# Fitting an antibody to the helices of a RidA family protein

An arginine on one helix of our target, a RidA family protein, meets three side chains of the starting antibody Fv: a glutamate pairs with its charge, while a leucine and an isoleucine lie against it.

Target: MRRTVSTDRAPRPVGQYSQAIVAGGFVFVSGQLGIDPDTGELEDGVARQVERALLNVKAILEAAGSSLDRVVKVTAFLASSELYAEFNEAYSRFFGRDPPARSVAFCSLPRGALVEVEAIALARV

Starting antibody: VH: EVQLVESGAEVKKPGSSVKVSCKASGYTDDRYLIHWVRQAPGQGLEWMGGINVYNGLTYYAQKFQGRVTITADESTSTAYMELSSLRSEDTAVYYCAREPIVRSGLLDVWGQGTTVTVSS VL: QSALTQPASVSGSLGQSVTISCTGTSSDVGRLRSVSWYQQHPGKAPNLMIYETKRSSGVSNRFSGSKSGNTASLTISGLQAEDEADYYCSSYAGLGRVVFGGGTKLTVL

Modelled complex:
């Protein structure tokens, strides 16, 4: 069984995708940019974009009945390798001593974004 | 609302160490950073370093690297700053301040300050 | 000298306006980002007044913050005697670091 997740507390999809899908005991969260859902504007700088992207992920997870504490995998996309250290500092603020598995890739991102974050979390039991 | 309460004033001899505590109280998210900022008499504010209390990561100003150790005890909501090899120019008021995990660089709550006097 | 430059002092008469500047250097540490302003009365801890352009809770609308290029400004209108204090800007310097300006003493005449 699969269930679509939608919330106004994160940016609306701009294409043919859902903010998240619940299936198989997991929540699959689409890539989130550092965009403010109220203004539609990209935050200034990589640290603020990471914060906003993770807040968007958090809002989507909560709408699914999950939380950041239930995240098991994060995939992050950075616009360049020079951003890694500052990304890592801002990212680390959101996770405790047992952080999720993580992959980081470097690639071009839409709208001049510096970071995009997707996540997989445990669904509600 | 969060309050930060620091340990009492200290008088120290050159060459010794001092350890100042900063206890957080009040209702708050458990995810924040504690920074240490000092102010010598008649001087400005000088950032020394900080710690993310949720995950234990630390940050140090280069000037203090090797002499300062910042720690936290999550179970007591208390952060500590230890400065070693004290000199007379380390005489200052030592503040702790909170940075929430969003709004990087924002120090929204400050401790009352701990006076450390280094004299022979 | 700190990575952020402030004038050492400014003065203004009751009821007038003053502006305190905060200019970053061109180095990575001195580039302005996430600027905050703190007020410090003698013998007391600093108190947050402005983050970016937003006033902290309870701060009078006489206080406003702005930024243009690598210079941030704190403007205090309708000066009152209790505004006499030291004022510090700070900037996030990346990688968990915070830097402060040297401070500005405001004298109300």
């Amino acid at each position: 069984m699969r269930r679509t997740v939608s919330t106004d507390r994160a940016p609306r999809p701009v294409g043919q995708y859902s903010q998240a899908i619940v299936a198989g005991g997991f929540v699959f969260v689409s890539g989130q940019l550092g965009i403010d859902p109220d203004t539609g504007e990209l935050e200034d700088g990589v640290a603020r974009q990471v914060e906003r992207a993770l807040l968007n992920v958090k809002a989507i997870l909560e709408a699914a009945g999950s939380s950041l504490d239930r995240v098991v995998k994060v995939t992050a996309f950075l616009a360049s390798s020079e951003l890694y250290a500052e990304f890592n500092e801002a990212y680390s603020r959101f996770f405790g001593r047992d952080p999720p598995a993580r992959s980081v890739a470097f690639c071009s991102l839409p709208r001049g974004a510096l970071v995009e974050v997707e996540a997989i979390a445990l669904a509600r039991v | 609302e969060v309050q930060l309460v620091e340990s009492g004033a200290e008088v120290k001899k050159p060459g010794s160490s001092v350890k100042v505590s900063c206890k957080a109280s009040g209702y708050t998210d458990d995810r924040y950073l504690i920074h240490w900022v000092r102010q010598a008499p008649g001087q400005g504010l000088e950032w020394m370093g900080g710690i993310n209390v949720y995950n234990g990561l630390t940050y140090y100003a280069q000037k203090f690297q090797g002499r300062v150790t910042i720690t936290a005890d999550e179970s007591t909501s208390t952060a500590y700053m230890e400065l070693s090899s004290l000199r007379s120019e380390d005489t200052a008021v030592y503040y702790c301040a909170r940075e929430p995990i969003v709004r990087s660089g924002l120090l929204d709550v400050w401790g009352q300050g701990t006076t450390v006097t280094v004299s022979s | 000298q700190s990575a952020l430059t402030q004038p050492a002092s400014v003065s203004g008469s009751l009821g007038q306006s003053v502006t305190i500047s905060c200019t970053g250097t061109s180095s990575d540490v001195g580039r302005l980002r996430s600027v905050s302003w703190y007020q410090q009365h003698p013998g007391k801890a600093p108190n947050l007044m402005i983050y970016e352009t937003k006033r902290s809770s309870g701060v009078s609308n006489r206080f406003s913050g702005s930024k243009s290029g690598n210079t941030a400004s704190l403007t205090i209108s309708g000066l009152q005697a209790e505004d006499e204090a030291d004022y510090y800007c700070s900037s996030y310097a990346g990688l968990g670091r915070v830097v402060f300006g040297g401070g500005t003493k405001l004298t109300v005449l």

All structures and binding outcomes here are computer predictions, judged by a model's scoring of the interface rather than by experiment. Residues are numbered sequentially along each chain, not by an antibody convention. Each mutant is compared with the template, the best design so far.

## The light chain and the target's glutamates

Problem: Light-chain Gly94 has no stable contact with the target. What does Gly94→Ser do?

Solution: Predicted affinity decreases sharply. The serine grazes target Glu89, which gains hydrogen bonds to the neighbouring light-chain backbone but loses one to heavy-chain Tyr59. Glycine may allow a loop shape that suits the interface better.

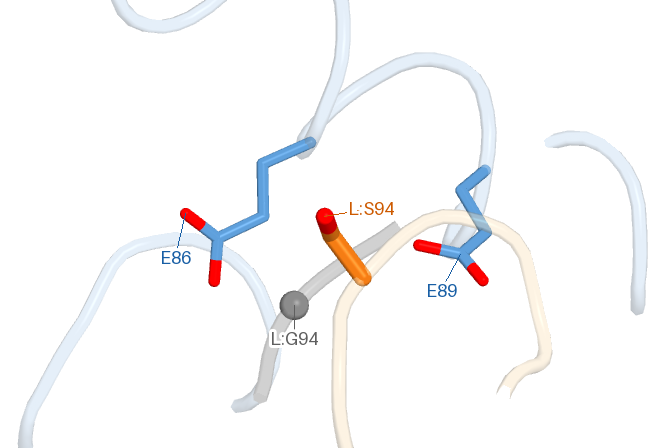
Light-chain Gly94→Ser, with the old residue gray, the new one orange, and target Glu86 and Glu89 blue. Each close-up shows one of several predicted models, with close polar atoms joined by dashes; some don't hold up in repeat predictions, and the text doesn't count them.

Problem: Light-chain Arg33 forms a salt bridge with target Glu86. How does Arg33→Phe fare?

Solution: The mutant is predicted to bind far more weakly. The phenylalanine cannot be placed reliably, and the loss of a charge pair is a likely cause.

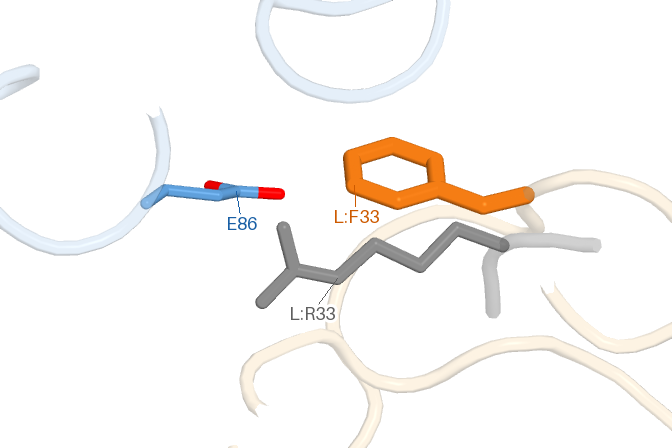
Light-chain Arg33→Phe beside target Glu86.

## The first loop of each chain

Problem: Heavy-chain Arg31 pairs with target Asp69, and heavy-chain Leu33 rests against target Arg93. What follows from Arg31→Met/Leu33→Tyr?

Solution: The pair is predicted to boost binding, and this mutant becomes the template. The antibody shifts, with Met31 against target Lys58 and Phe94, and Tyr33 against Arg93. Heavy-chain Asp30 gains a salt bridge to Lys58, though it also nears the like charge of target Glu62. Both new side chains offer plausible packing, but this mutant cannot separate their effects.

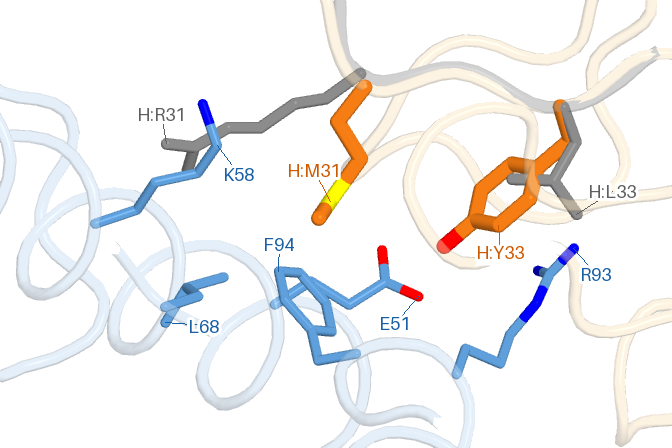
Heavy-chain Arg31→Met/Leu33→Tyr near target Lys58, Arg93 and Phe94, with the old binder overlaid on the new pose.

Problem: In the shifted pose, light-chain Arg33 pairs with target Glu89. What does Arg33→Phe do here?

Solution: It is expected to reduce affinity greatly, and its modelled position is uncertain. With either glutamate as partner, the positive charge appears to matter.

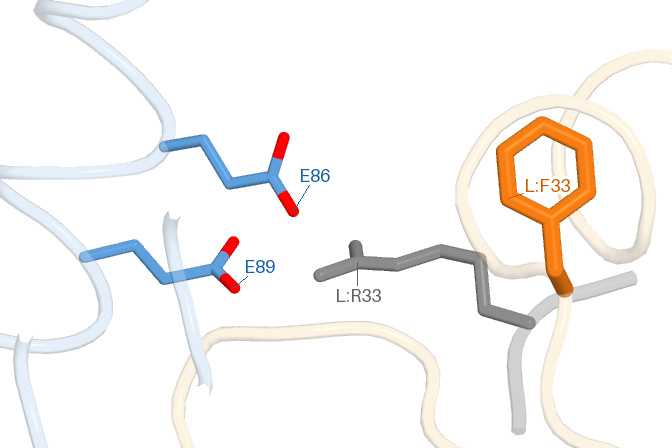
Light-chain Arg33→Phe near target Glu86 and Glu89, overlaid on the template's pose.

## The third loop of each chain

Problem: Heavy-chain Val102 nestles among target Glu43, Arg48, Glu51 and Arg52, and its backbone hydrogen-bonds to Glu51. What happens with Val102→Thr?

Solution: Predicted affinity decreases steeply. Threonine only brushes target Glu51 and Leu55, and salt bridges from heavy-chain Arg103 to Glu43 and light-chain Glu52 to Arg48 disappear. Threonine has nearly valine's shape, so its hydroxyl is the likely trouble: even charged residues have carbon stems that favor a nonpolar neighbour.

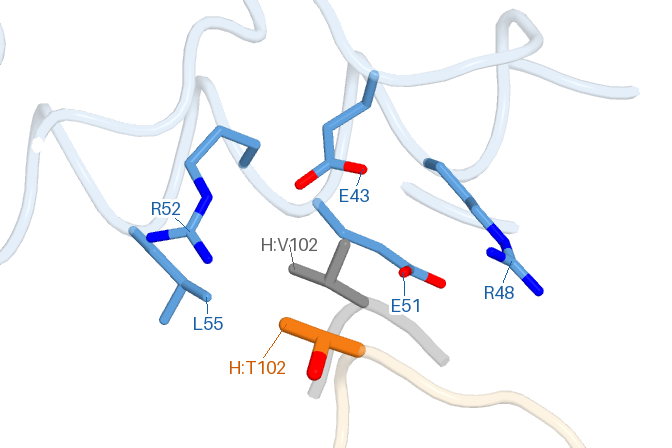
Heavy-chain Val102→Thr among target Glu43, Arg48, Glu51, Arg52 and Leu55.

Problem: Light-chain Tyr92 hydrogen-bonds to target Arg93. What is the effect of Tyr92→Phe?

Solution: This mutant is far inferior by the score, and the ring's placement is unreliable. Only the hydroxyl has gone, which suggests that its hydrogen bond helps hold the interface together.

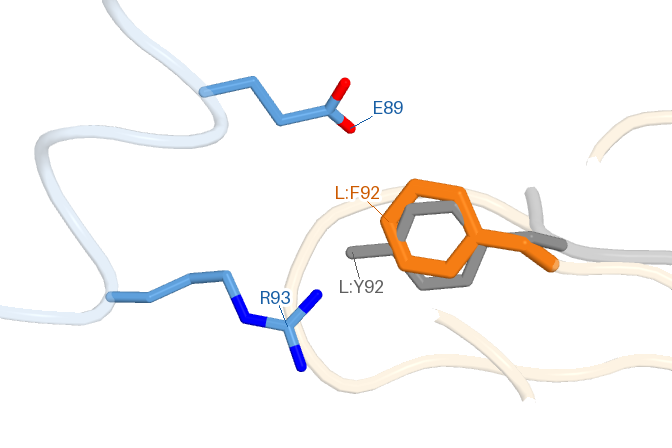
Light-chain Tyr92→Phe beside target Glu89 and Arg93.

## The heavy chain around target Arg93 and Lys58

Problem: Heavy-chain Tyr33 lies against target Arg93. How does Tyr33→Ile compare?

Solution: It is predicted to diminish binding. Isoleucine hardly reaches Arg93, and heavy-chain Leu57 loses its contact there too. A branched side chain probably covers arginine's flat, charged end less well than an aromatic ring does.

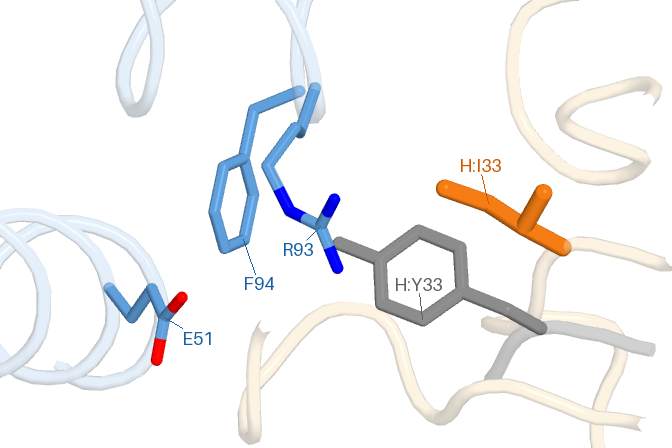
Heavy-chain Tyr33→Ile with target Glu51, Arg93 and Phe94.

Problem: Heavy-chain Tyr54 leans on target Lys58 and Leu68. What comes of Tyr54→Lys?

Solution: The mutant is predicted to bind much more weakly. The lysine finds no lasting partner, and heavy-chain Met31 loses touch with Lys58. Removing the ring's surface and bringing a positive charge near Lys58 may both contribute.

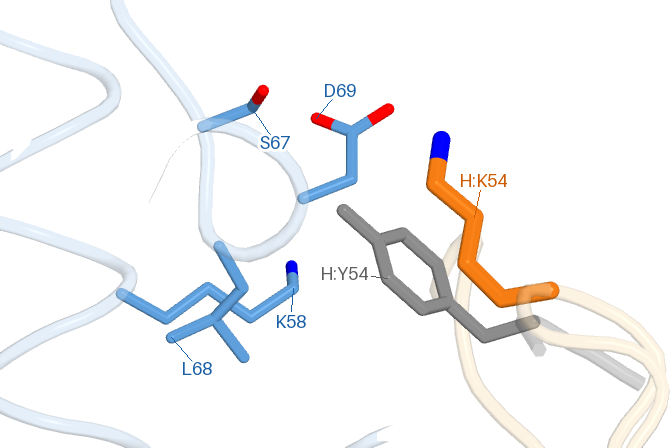
Heavy-chain Tyr54→Lys near target Lys58, Ser67, Leu68 and Asp69.

Problem: Heavy-chain Tyr33 contacts the positively charged target Arg93. What does Tyr33→Asp bring?

Solution: A large decrease in predicted affinity follows, with no dependable placement for the aspartate. Opposite charges do not guarantee a salt bridge, and this position seems to need a broad surface that short, polar aspartate lacks.

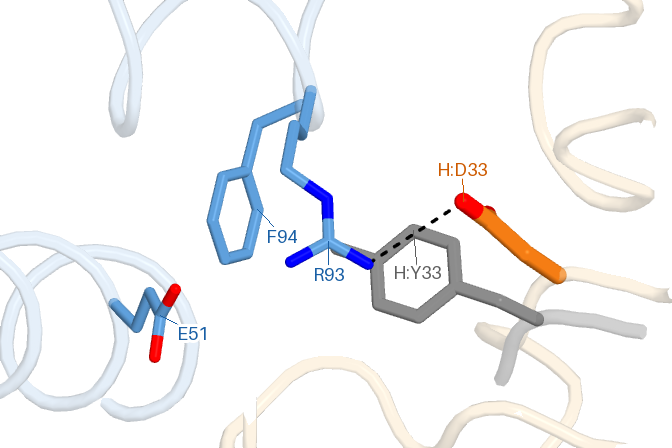
Heavy-chain Tyr33→Asp with target Glu51, Arg93 and Phe94.

## Around target Leu55 and Glu89

Problem: Heavy-chain Val102 sits among target Glu43, Arg48, Glu51 and Arg52, while light-chain Arg33 pairs with target Glu89. How do Val102→Thr/Arg33→Phe behave together?

Solution: They are expected to reduce affinity markedly, as each does alone. The antibody shifts, leaving threonine skimming target Leu55 and phenylalanine skimming Arg48. The new pose apparently makes up for neither loss.

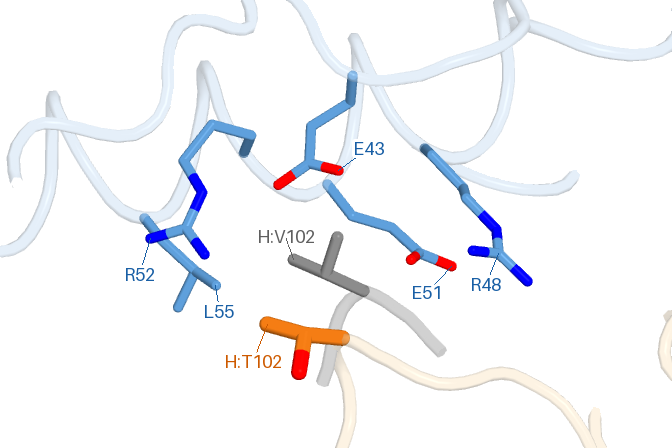
Heavy-chain Val102→Thr in the double mutant, with target Glu43, Arg48, Glu51, Arg52 and Leu55.

Problem: Heavy-chain Ile101 rests on target Leu55. What does Ile101→Pro change?

Solution: This mutant is predicted to bind far more tightly and becomes the template. Proline touches the same leucine, so the contacts do not explain the gain. Its ring restricts the backbone and may hold the loop in a shape suited to binding.

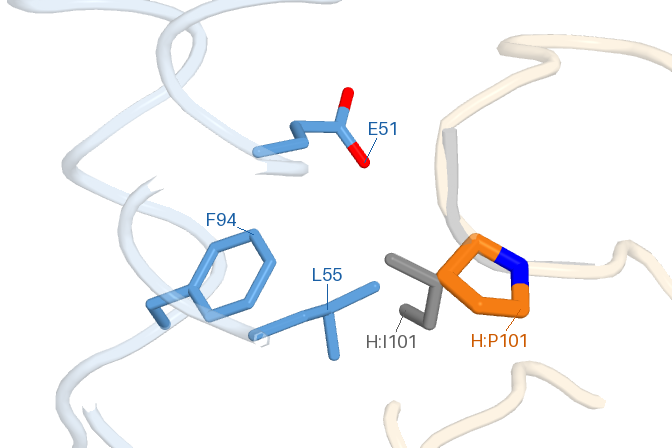
Heavy-chain Ile101→Pro beside target Glu51, Leu55 and Phe94.

Problem: Light-chain Arg33 pairs with target Glu89, and light-chain Tyr92 hydrogen-bonds to target Arg93. Where does Arg33→Tyr/Tyr92→Arg lead?

Solution: The exchange is predicted to diminish binding severely, and neither new residue can be located with confidence. It probably takes a positive charge away from Glu89 and puts one beside Arg93, though the blame cannot be divided.

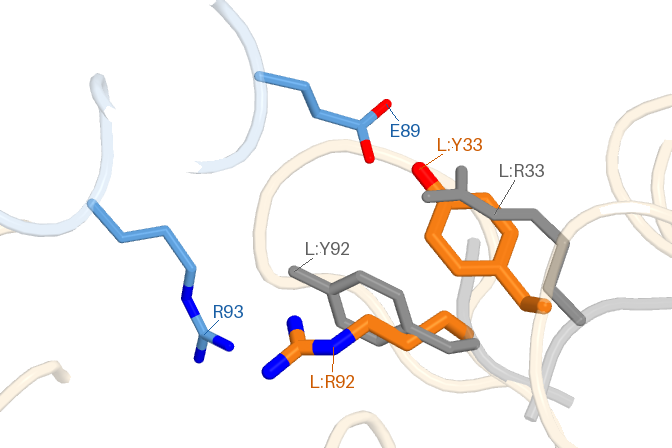
Light-chain Arg33→Tyr/Tyr92→Arg near target Glu89 and Arg93, overlaid on the template's pose.

## Across the helices, from target Arg93 to Arg48

Problem: Heavy-chain Tyr33 still lies against target Arg93. What if Tyr33→Leu restores the starting residue?

Solution: Predicted affinity decreases. Leucine keeps contact with Arg93, but heavy-chain Leu57 loses it. This reversal isolates a benefit from tyrosine in the current template, plausibly the attraction between an aromatic ring and a cation.

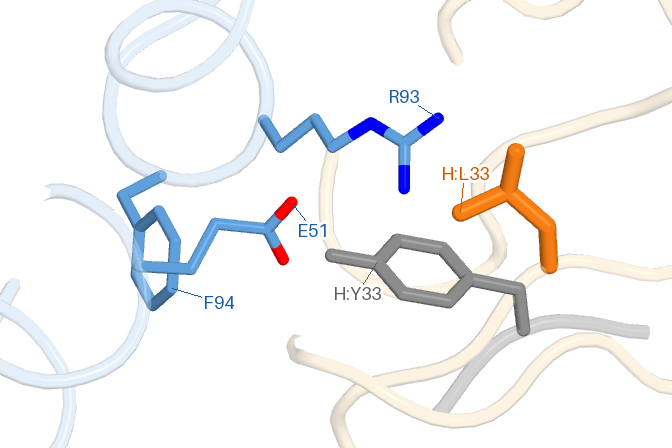
Heavy-chain Tyr33→Leu with target Glu51, Arg93 and Phe94.

Problem: Heavy-chain Pro101 meets target Leu55, and light-chain Leu95 meets target Glu89. How does Pro101→Arg/Leu95→Asp fare?

Solution: By the score it is greatly inferior, and both positions become uncertain in the model. Arginine may loosen the loop, and aspartate may repel Glu89. Either or both could be responsible.

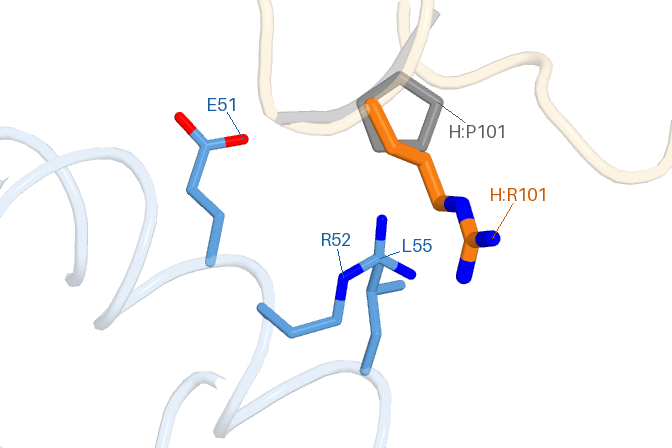
Heavy-chain Pro101→Arg near target Glu51, Arg52 and Leu55, overlaid on the template's pose.

Problem: With heavy-chain Pro101 in the template, what does heavy-chain Tyr33→Ile do at its contact with target Arg93?

Solution: Once again it is expected to reduce affinity. Isoleucine makes only glancing contact with Arg93, and light-chain Arg33 loses its salt bridge to target Glu89. New light-chain contacts with target Arg48 apparently fail to compensate for the missing ring.

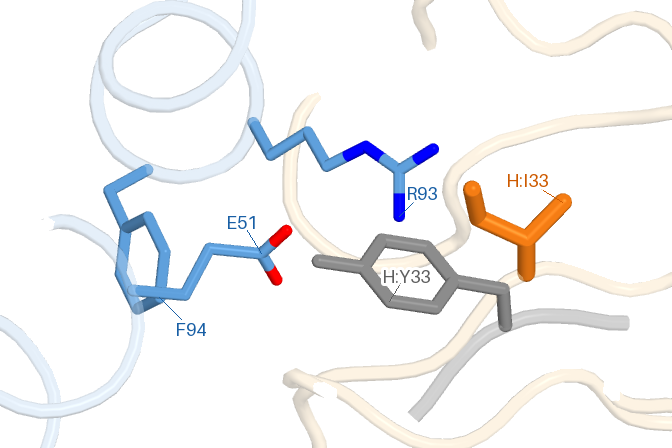
Heavy-chain Tyr33→Ile beside target Glu51, Arg93 and Phe94.

Problem: Light-chain Tyr51, a framework residue, just brushes target Arg48. What is the result of Tyr51→Leu?

Solution: The mutant is predicted to bind more weakly. Leucine touches Arg48 lightly too, so the contacts offer no clear reason.

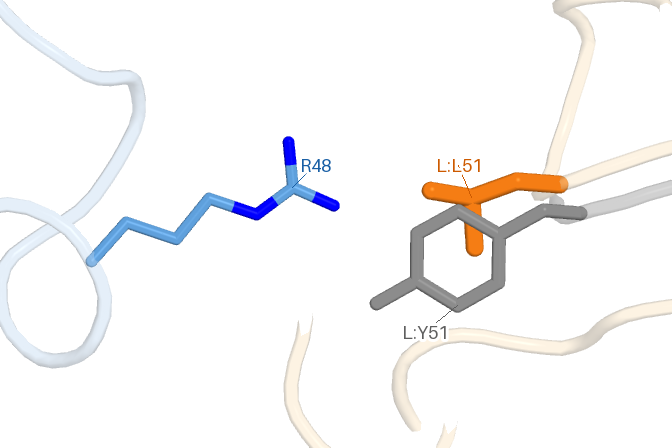
Light-chain Tyr51→Leu beside target Arg48.

## The whole interface

The best design carries heavy-chain Arg31→Met/Leu33→Tyr/Ile101→Pro and an unchanged light chain. It is predicted to bind far more tightly than the starting antibody, with a confidently modelled interface.

Final antibody: VH: EVQLVESGAEVKKPGSSVKVSCKASGYTDDMYYIHWVRQAPGQGLEWMGGINVYNGLTYYAQKFQGRVTITADESTSTAYMELSSLRSEDTAVYYCAREPPVRSGLLDVWGQGTTVTVSS VL: QSALTQPASVSGSLGQSVTISCTGTSSDVGRLRSVSWYQQHPGKAPNLMIYETKRSSGVSNRFSGSKSGNTASLTISGLQAEDEADYYCSSYAGLGRVVFGGGTKLTVL

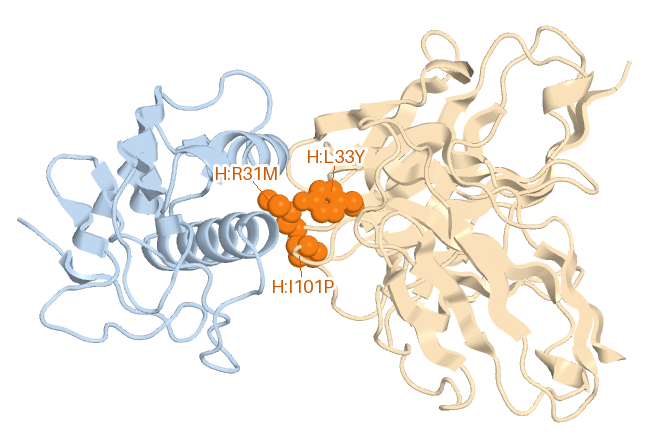
The final complex, with the target pale blue, the antibody pale orange and the substituted side chains as orange spheres.

The predictions favor surrounding target Arg93 with complementary chemistry: the ring of heavy-chain Tyr33, the negative charge of heavy-chain Glu99 and the hydroxyl of light-chain Tyr92. Heavy-chain Asn52 and Asn55 hydrogen-bond to the target backbone there. Nearby, heavy-chain Met31 and Tyr54 cover target Lys58, Leu68 and Phe94 between them, although methionine's own contribution is untested.

Along the target helix from Arg48 to Leu55, they favor a rigid proline at heavy-chain 101 followed by a nonpolar valine. On the light chain, they favor a positive Arg33 facing target Glu89, tyrosine over leucine at 51 and, at least in the starting pose, glycine at 94.

The changes to avoid, by these predictions, are aliphatic or acidic replacements for heavy-chain Tyr33, lysine at heavy-chain 54, a polar threonine at heavy-chain 102, and removal of either the charge of light-chain Arg33 or the hydroxyl of light-chain Tyr92.